Interviewer: What is the target?

Designer: A bacterial Mur ligase C-terminal domain-containing protein, possibly just one domain of it. The binder is a 71-residue minibinder.

Interviewer: The target sequence is MGRWQTIGNNPRIVCDTGHNEAGIAQILEQINSIPYKKLHIVFGVVDDKNIDSILTMLPKEATYYFCKASIPRALDEKILFEKAAKFNLNGNSFKNVELALESARQNAQKEDFIFVGGSTFVVADLLELGS

The starting design is SIMKLHEVTITTKGGEELFILNRAKKEEAEKTKKKQLRIISRAVKALNKKKPPSKRVKKITFTIKEVEVDN

The two are predicted to dock like this:
């Protein structure tokens, strides 16, 4: 399904396929309802249309792990990182979803929260790795 | 104008780029290199445990180089 799906604990890890303004707003509301020490966001997008509005919405206090899903037309992770930096989103870029998520796991404490999303293809890559 | 950045890359033995960042100051790049080396090394080890030996990443390298970009 890929809608607010818990895929790990300690730290809690949730993925969601929401990628437009309404979907992102709903995700952020759910994140804000969770007690956590630090927020980690693994994020990749397919299309850069309206990405500025999405980036404006994203929380500045989170640590970001920008990545590119395996499909060829996904937005390059370095480009996404550079766009996000203009909105004061702190993070780095990673070649793929697998490395981004595992780097977030290694950087996170058990009281932290990890969210994975930004496109259906990021979530698809994540779930394929788990099978 | 031409501006100089310090590019940190992490690659596999075969040259596949796993991670790239740029920093304006060398000290920031060195500090980031050290932190990211620890994190990414641990991540690669964890991922390798889930993979058959033929698909494991065997060696990663870190480099910092000065790159020029148009400003």
């Amino acid at each position: 399904m890929g809608r607010w799906q818990t895929i790990g604990n300690n730290p809690r890890i949730v993925c969601d396929t929401g990628h437009n303004e309404a979907g992102i707003a709903q995700i952020l509301e759910q994140i804000n309802s969770i007690p956590y020490k630090k927020l980690h966001i693994v994020f990749g997008v397919v299309d850069d249309k309206n990405i500025d509005s999405i980036l404006t919405m994203l929380p500045k206090e989170a640590t970001y792990y920008f990545c590119k899903a395996s499909i060829p037309r996904a937005l390059d992770e370095k480009i996404l990182f550079e766009k996000a930096a203009k909105f004061n989103l702190n993070g780095n870029s990673f070649k793929n979803v697998e490395l981004a998520l595992e780097s977030a796991r290694q950087n996170a404490q058990k009281e932290d929260f990890i969210f994975v999303g930004g496109s259906t293809f990021v979530v698809a890559d994540l779930l394929e790795l788990g099978s | 104008s031409i501006m100089k950045l310090h590019e940190v890359t992490i690659t596999t033995k075969g040259g596949e780029e796993l991670f790239i960042l740029n920093r304006a100051k060398k000290e920031e790049a060195e500090k980031t290199k050290k932190k990211q080396l620890r994190i990414i090394s641990r991540a690669v080890k964890a991922l390798n445990k889930k993979k058959p030996p033929s698909k494991r990443v065997k060696k990663i390298t870190f480099t910092i180089k000065e790159v020029e970009v148009d400003n």

Where is the site?

Designer: It covers the target's strand from G91 to F94, the loop residue K95, and helical surfaces from K78 to A85 and E98 to N107. The binder meets it with its second strand and its helix. Every structure and outcome here is a prediction, with no measured affinity behind it.

Interviewer: What does the binder mutation L47K do?

Designer: It is predicted to bind worse. L47, on the binder's helix, rests against the target's E98, L99 and E102, and lysine leaves no reliable pose. Despite the acidic neighbors, this spot probably needs nonpolar packing more than a positive charge.

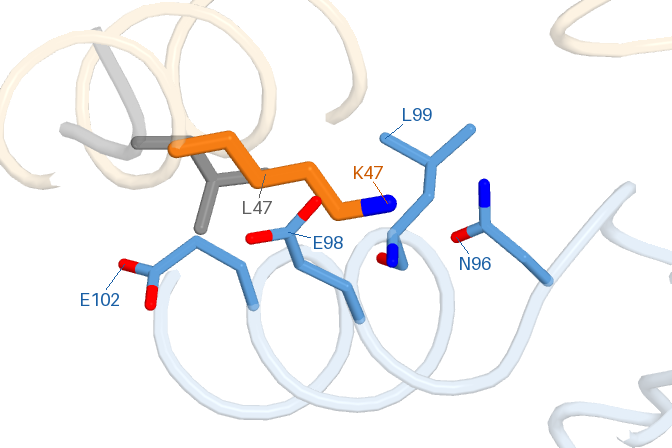
L47K laid onto the earlier pose near the target's N96, E98, L99 and E102, with the old side chain gray, the new one orange and target residues blue. Dashes in these pictures mark polar contacts in a single prediction; the discussion ignores those that don't recur across predictions.

Interviewer: And F19L, on the second strand?

Designer: It scores about level with the start, so it is not kept. Leucine touches the target's N92 and F94 just as phenylalanine does, and the binder's I40 picks up the target's L99. The aromatic ring appears dispensable.

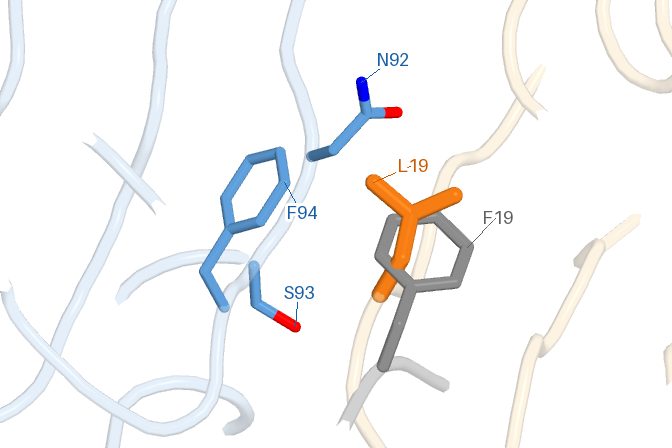
F19L beside the target's N92, S93 and F94.

Interviewer: How does A43G fare in the helix?

Designer: It is predicted to destabilize the complex. Alanine sits against the target's E102, while the glycine variant cannot be placed with confidence. Glycine removes the methyl group and tends to loosen helices, and either could matter.

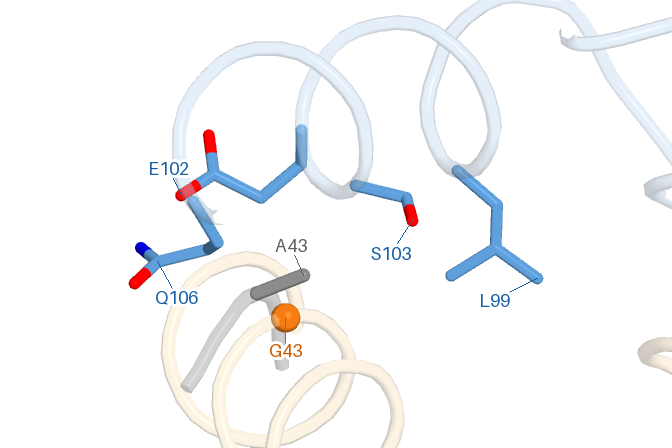
A43G with the target's L99, E102, S103 and Q106.

Interviewer: What about R23Y, on the second strand?

Designer: That scores below the start. Arginine only grazes the target's N92, yet with tyrosine the pose becomes uncertain. So faint a contact does not explain the loss.

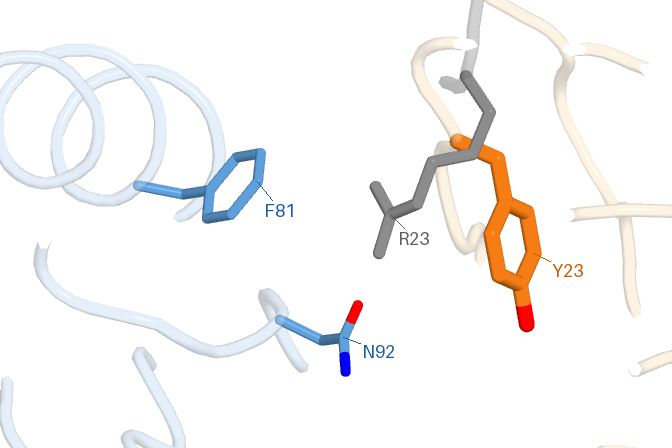
R23Y laid onto the earlier pose near the target's F81 and N92.

Interviewer: What happens with F19S?

Designer: It is predicted to bind better and becomes the best design so far. Serine gives up the packing on the target's N92, still touches F94 and hydrogen-bonds to the backbone of S93. The binder's Q36 also gains a hydrogen bond to N92, and its A43 reaches the target's S103. A small polar group may suit this strand edge better than a bulky nonpolar one.

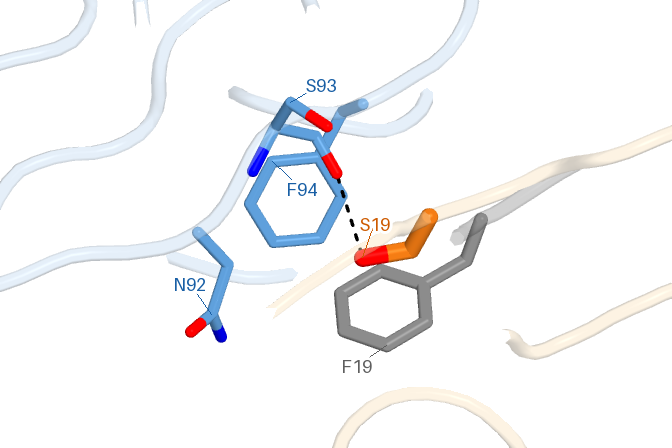
F19S beside the target's N92, S93 and F94.

Interviewer: With S19 in place, what does L18K do next door?

Designer: It scores far below the best design so far. L18 forms a backbone-to-backbone hydrogen bond with the target's K95, and the lysine variant finds no dependable pose. Lysine could make the same backbone bond, so the trouble may be its positive charge beside K95.

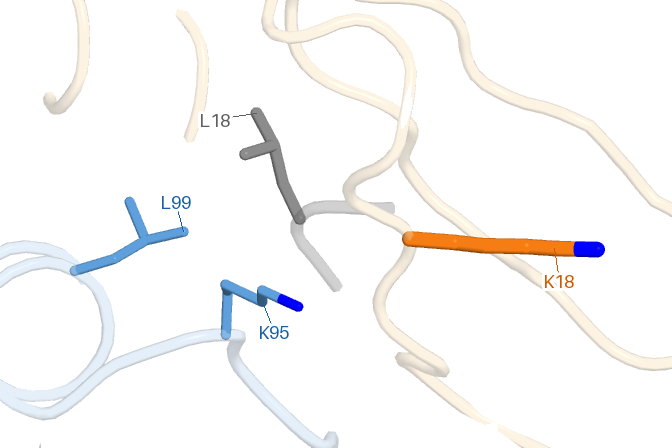
L18K laid onto the earlier pose near the target's K95 and L99.

Interviewer: And E16M, on the same strand?

Designer: Much worse binding is predicted. E16 forms a salt bridge with the target's K95 in the start, though here it only brushes it. With methionine, the placement is uncertain. Losing a nearby negative charge could contribute, but the contact hardly accounts for so large a drop.

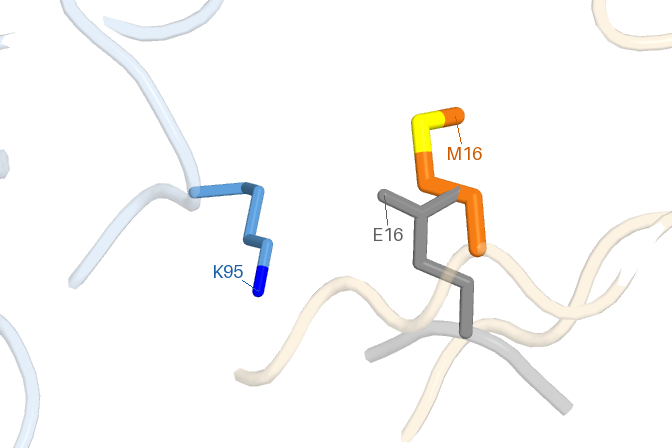
E16M laid onto the earlier pose near the target's K95.

Interviewer: How does S19P turn out?

Designer: It is predicted to destabilize the complex greatly. Proline loses serine's hydrogen bond and only skims the target's S93 and F94, while the binder's L18 loses its backbone bond to K95. With no amide hydrogen and a constrained backbone, proline probably distorts the strand.

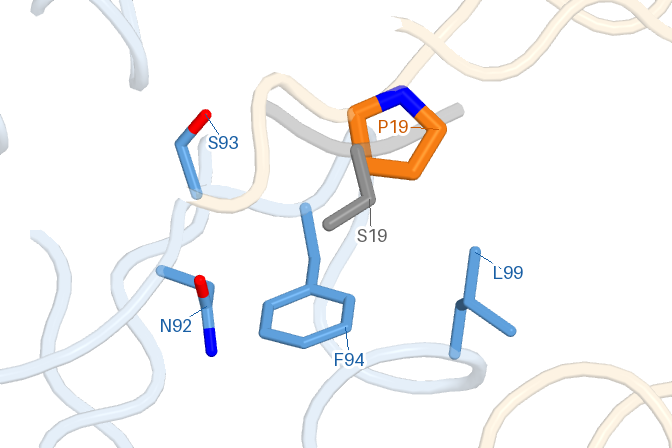
S19P with the target's N92, S93, F94 and L99.

Interviewer: Back on the helix, what about L47A?

Designer: This one is predicted to bind far worse. Where leucine covers the target's E98, L99 and E102, alanine scarcely reaches E98. The binder's A43 and A46 lose their contacts with S103 and E102 respectively, and its I39 trades N107 for Q106. New hydrogen bonds from the binder's K35 and R42 do not compensate. Leucine's bulk seems to seat the helix.

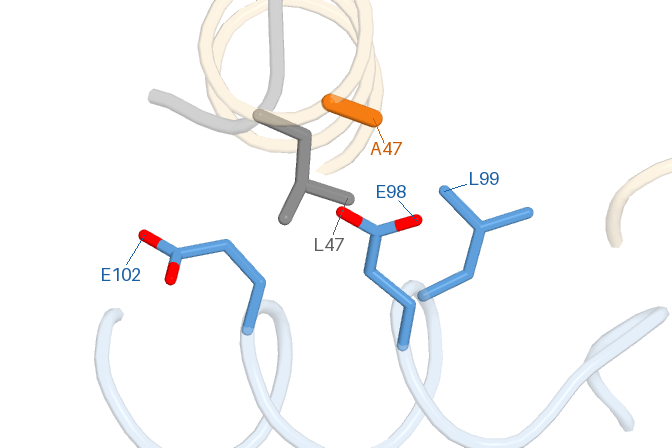
L47A beside the target's E98, L99 and E102.

Interviewer: What comes of K4I, on the first strand?

Designer: It scores above the best design so far and is carried forward with S19. Neither side chain holds a lasting contact with the target. Elsewhere, the binder's R23 gains packing on the target's F81, while its L21 leaves N92. Isoleucine favors strands and may steady the binder's sheet, an indirect effect the contacts cannot confirm.

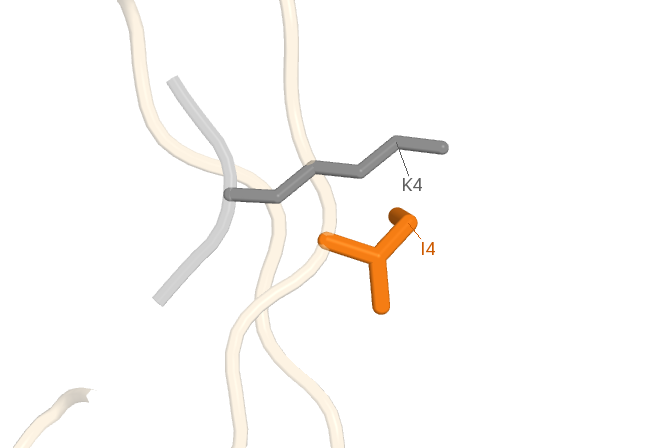
K4I, with no target residue close enough to be drawn.

Interviewer: And R23K?

Designer: Predicted binding gets worse. Arginine now lies against the target's F81 and E82 and forms a salt bridge with E82, whereas lysine keeps no stable contact. Nearby packing reshuffles too, with the binder's I20 leaving F81 and its N22 arriving. Charge alone seems insufficient, perhaps because arginine's longer reach and flat tip let it serve both residues.

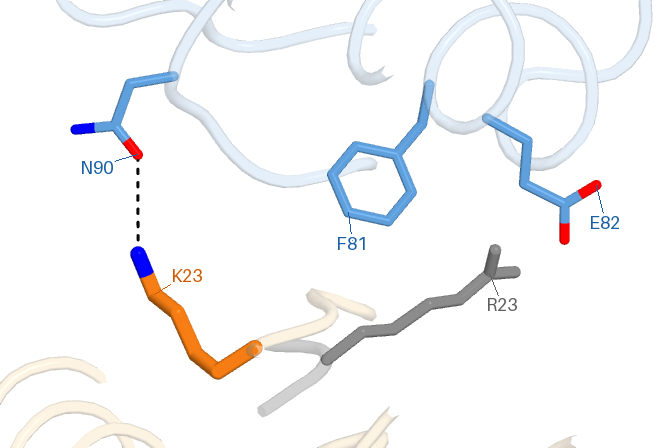
R23K with the target's F81, E82 and N90.

Interviewer: What does I40T do in the helix?

Designer: It is predicted to destabilize the complex. Isoleucine leans on the target's F94, but threonine makes no persistent contact, and the binder's E16 loses its salt bridge with K95. Threonine is probably too short and polar for that aromatic surface.

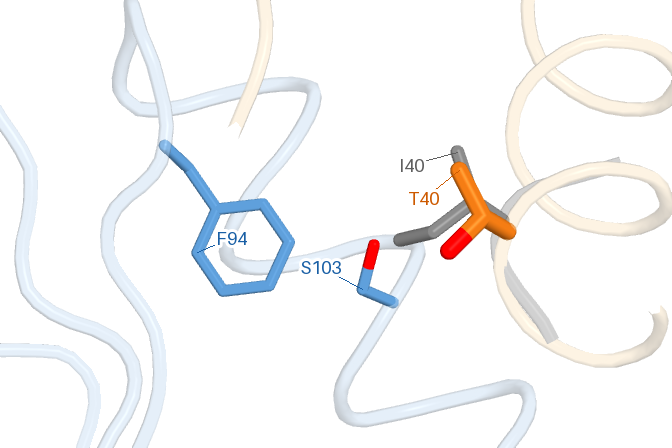
I40T near the target's F94 and S103.

Interviewer: How about L47Q?

Designer: It scores far below the best design so far. Leucine's packing on the target's E98, L99 and E102 gives way to an uncertain pose. Glutamine has comparable size but a polar tip. Taken with lysine and alanine, it suggests this position needs both bulk and hydrophobicity.

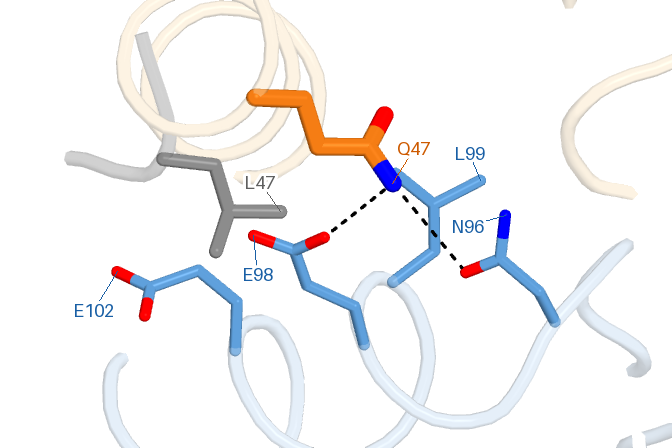
L47Q laid onto the earlier pose near the target's N96, E98, L99 and E102.

Interviewer: And N48D, the neighboring helix position?

Designer: It is predicted to bind far better, and joins I4 and S19 in the best design so far. Neither asparagine nor aspartate steadily touches the target, but the strand contacts change. The binder's L5, L18 and I20 gain packing on the target's F81, K95 and N92, respectively. Its E16 and E17 lose their salt bridges with K95 and K78. The sheet seems to settle differently, though the contacts don't show why aspartate would cause that.

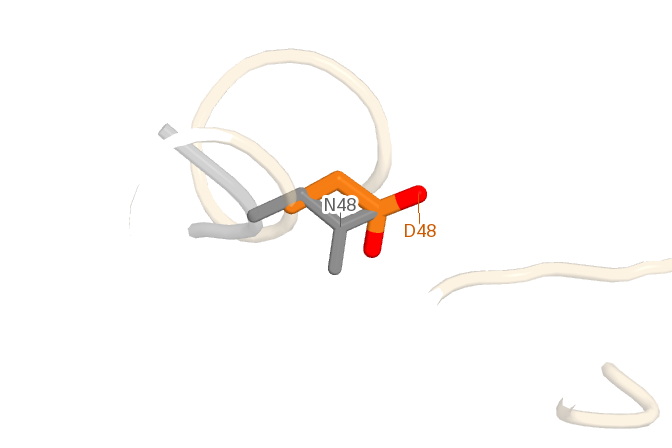
N48D, with no target residue close enough to be drawn.

Interviewer: What follows from E7N, on the first strand?

Designer: It is predicted to destabilize the complex severely. Glutamate makes only marginal contact with the target's K78, and asparagine has no steady partner. The packing just gained by the binder's L5, L18 and I20 disappears, while its L18 and S19 regain their earlier hydrogen bonds. The negative charge may help hold the newer arrangement.

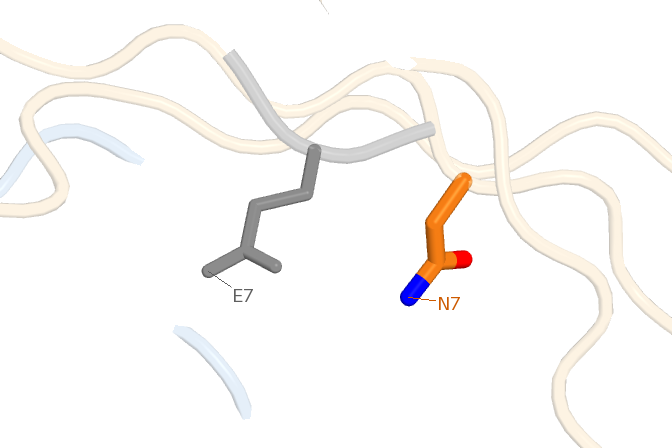
E7N, with the old binder laid onto the new pose and no target residue close enough to be drawn.

Interviewer: What does R23Y do in this background?

Designer: It scores far below the best design so far. Arginine packs on the target's F81 and forms a salt bridge with E82, and tyrosine sustains neither contact. The binder's L21 also loses its backbone hydrogen bonds to N92 and S93, suggesting that arginine helps anchor the strand.

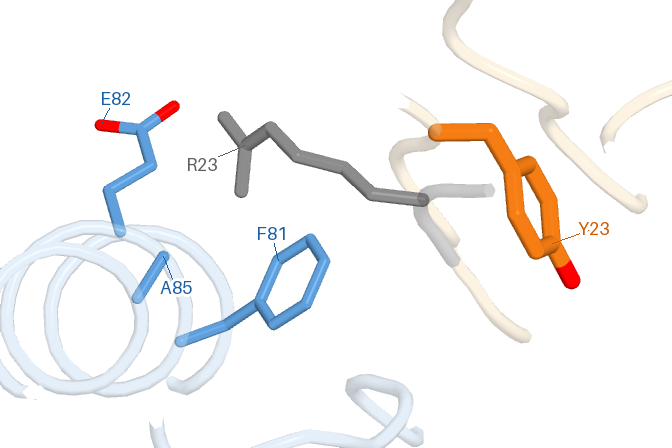
R23Y beside the target's F81, E82 and A85.

Interviewer: Which design is best overall?

Designer: The one combining K4I, F19S and N48D. It is predicted to bind far better than the start, with a confidently modelled interface. Its sequence is SIMILHEVTITTKGGEELSILNRAKKEEAEKTKKKQLRIISRAVKALDKKKPPSKRVKKITFTIKEVEVDN

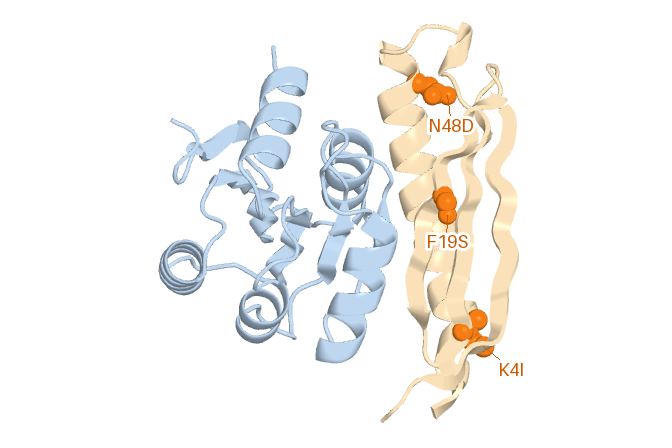
The whole final complex, with the target pale blue, the binder pale orange and side chains that differ from the start as orange spheres.

Interviewer: What does this target want from a binder?

Designer: The predictions favor a strand that bonds to the target's N92 and S93 through its backbone, here at L21. Around it, the binder's nonpolar L5, I10, I20 and L21 cover the target's F81, F94 and L99, while R23 bridges F81 and E82. On the binder's helix, they favor a bulky hydrophobic L47 against E98, L99 and E102, alanine at 43 and isoleucine at 40, with K51 pairing with the target's E98.

Serine at binder position 19, isoleucine at 4 and aspartate at 48 are also favored, though none is a main contact in the final model. The predictions argue against proline at 19, glycine at 43, lysine at 18, lysine or tyrosine at 23, smaller or polar replacements at 40 and 47, and removing the acidic side chains at 7 and 16.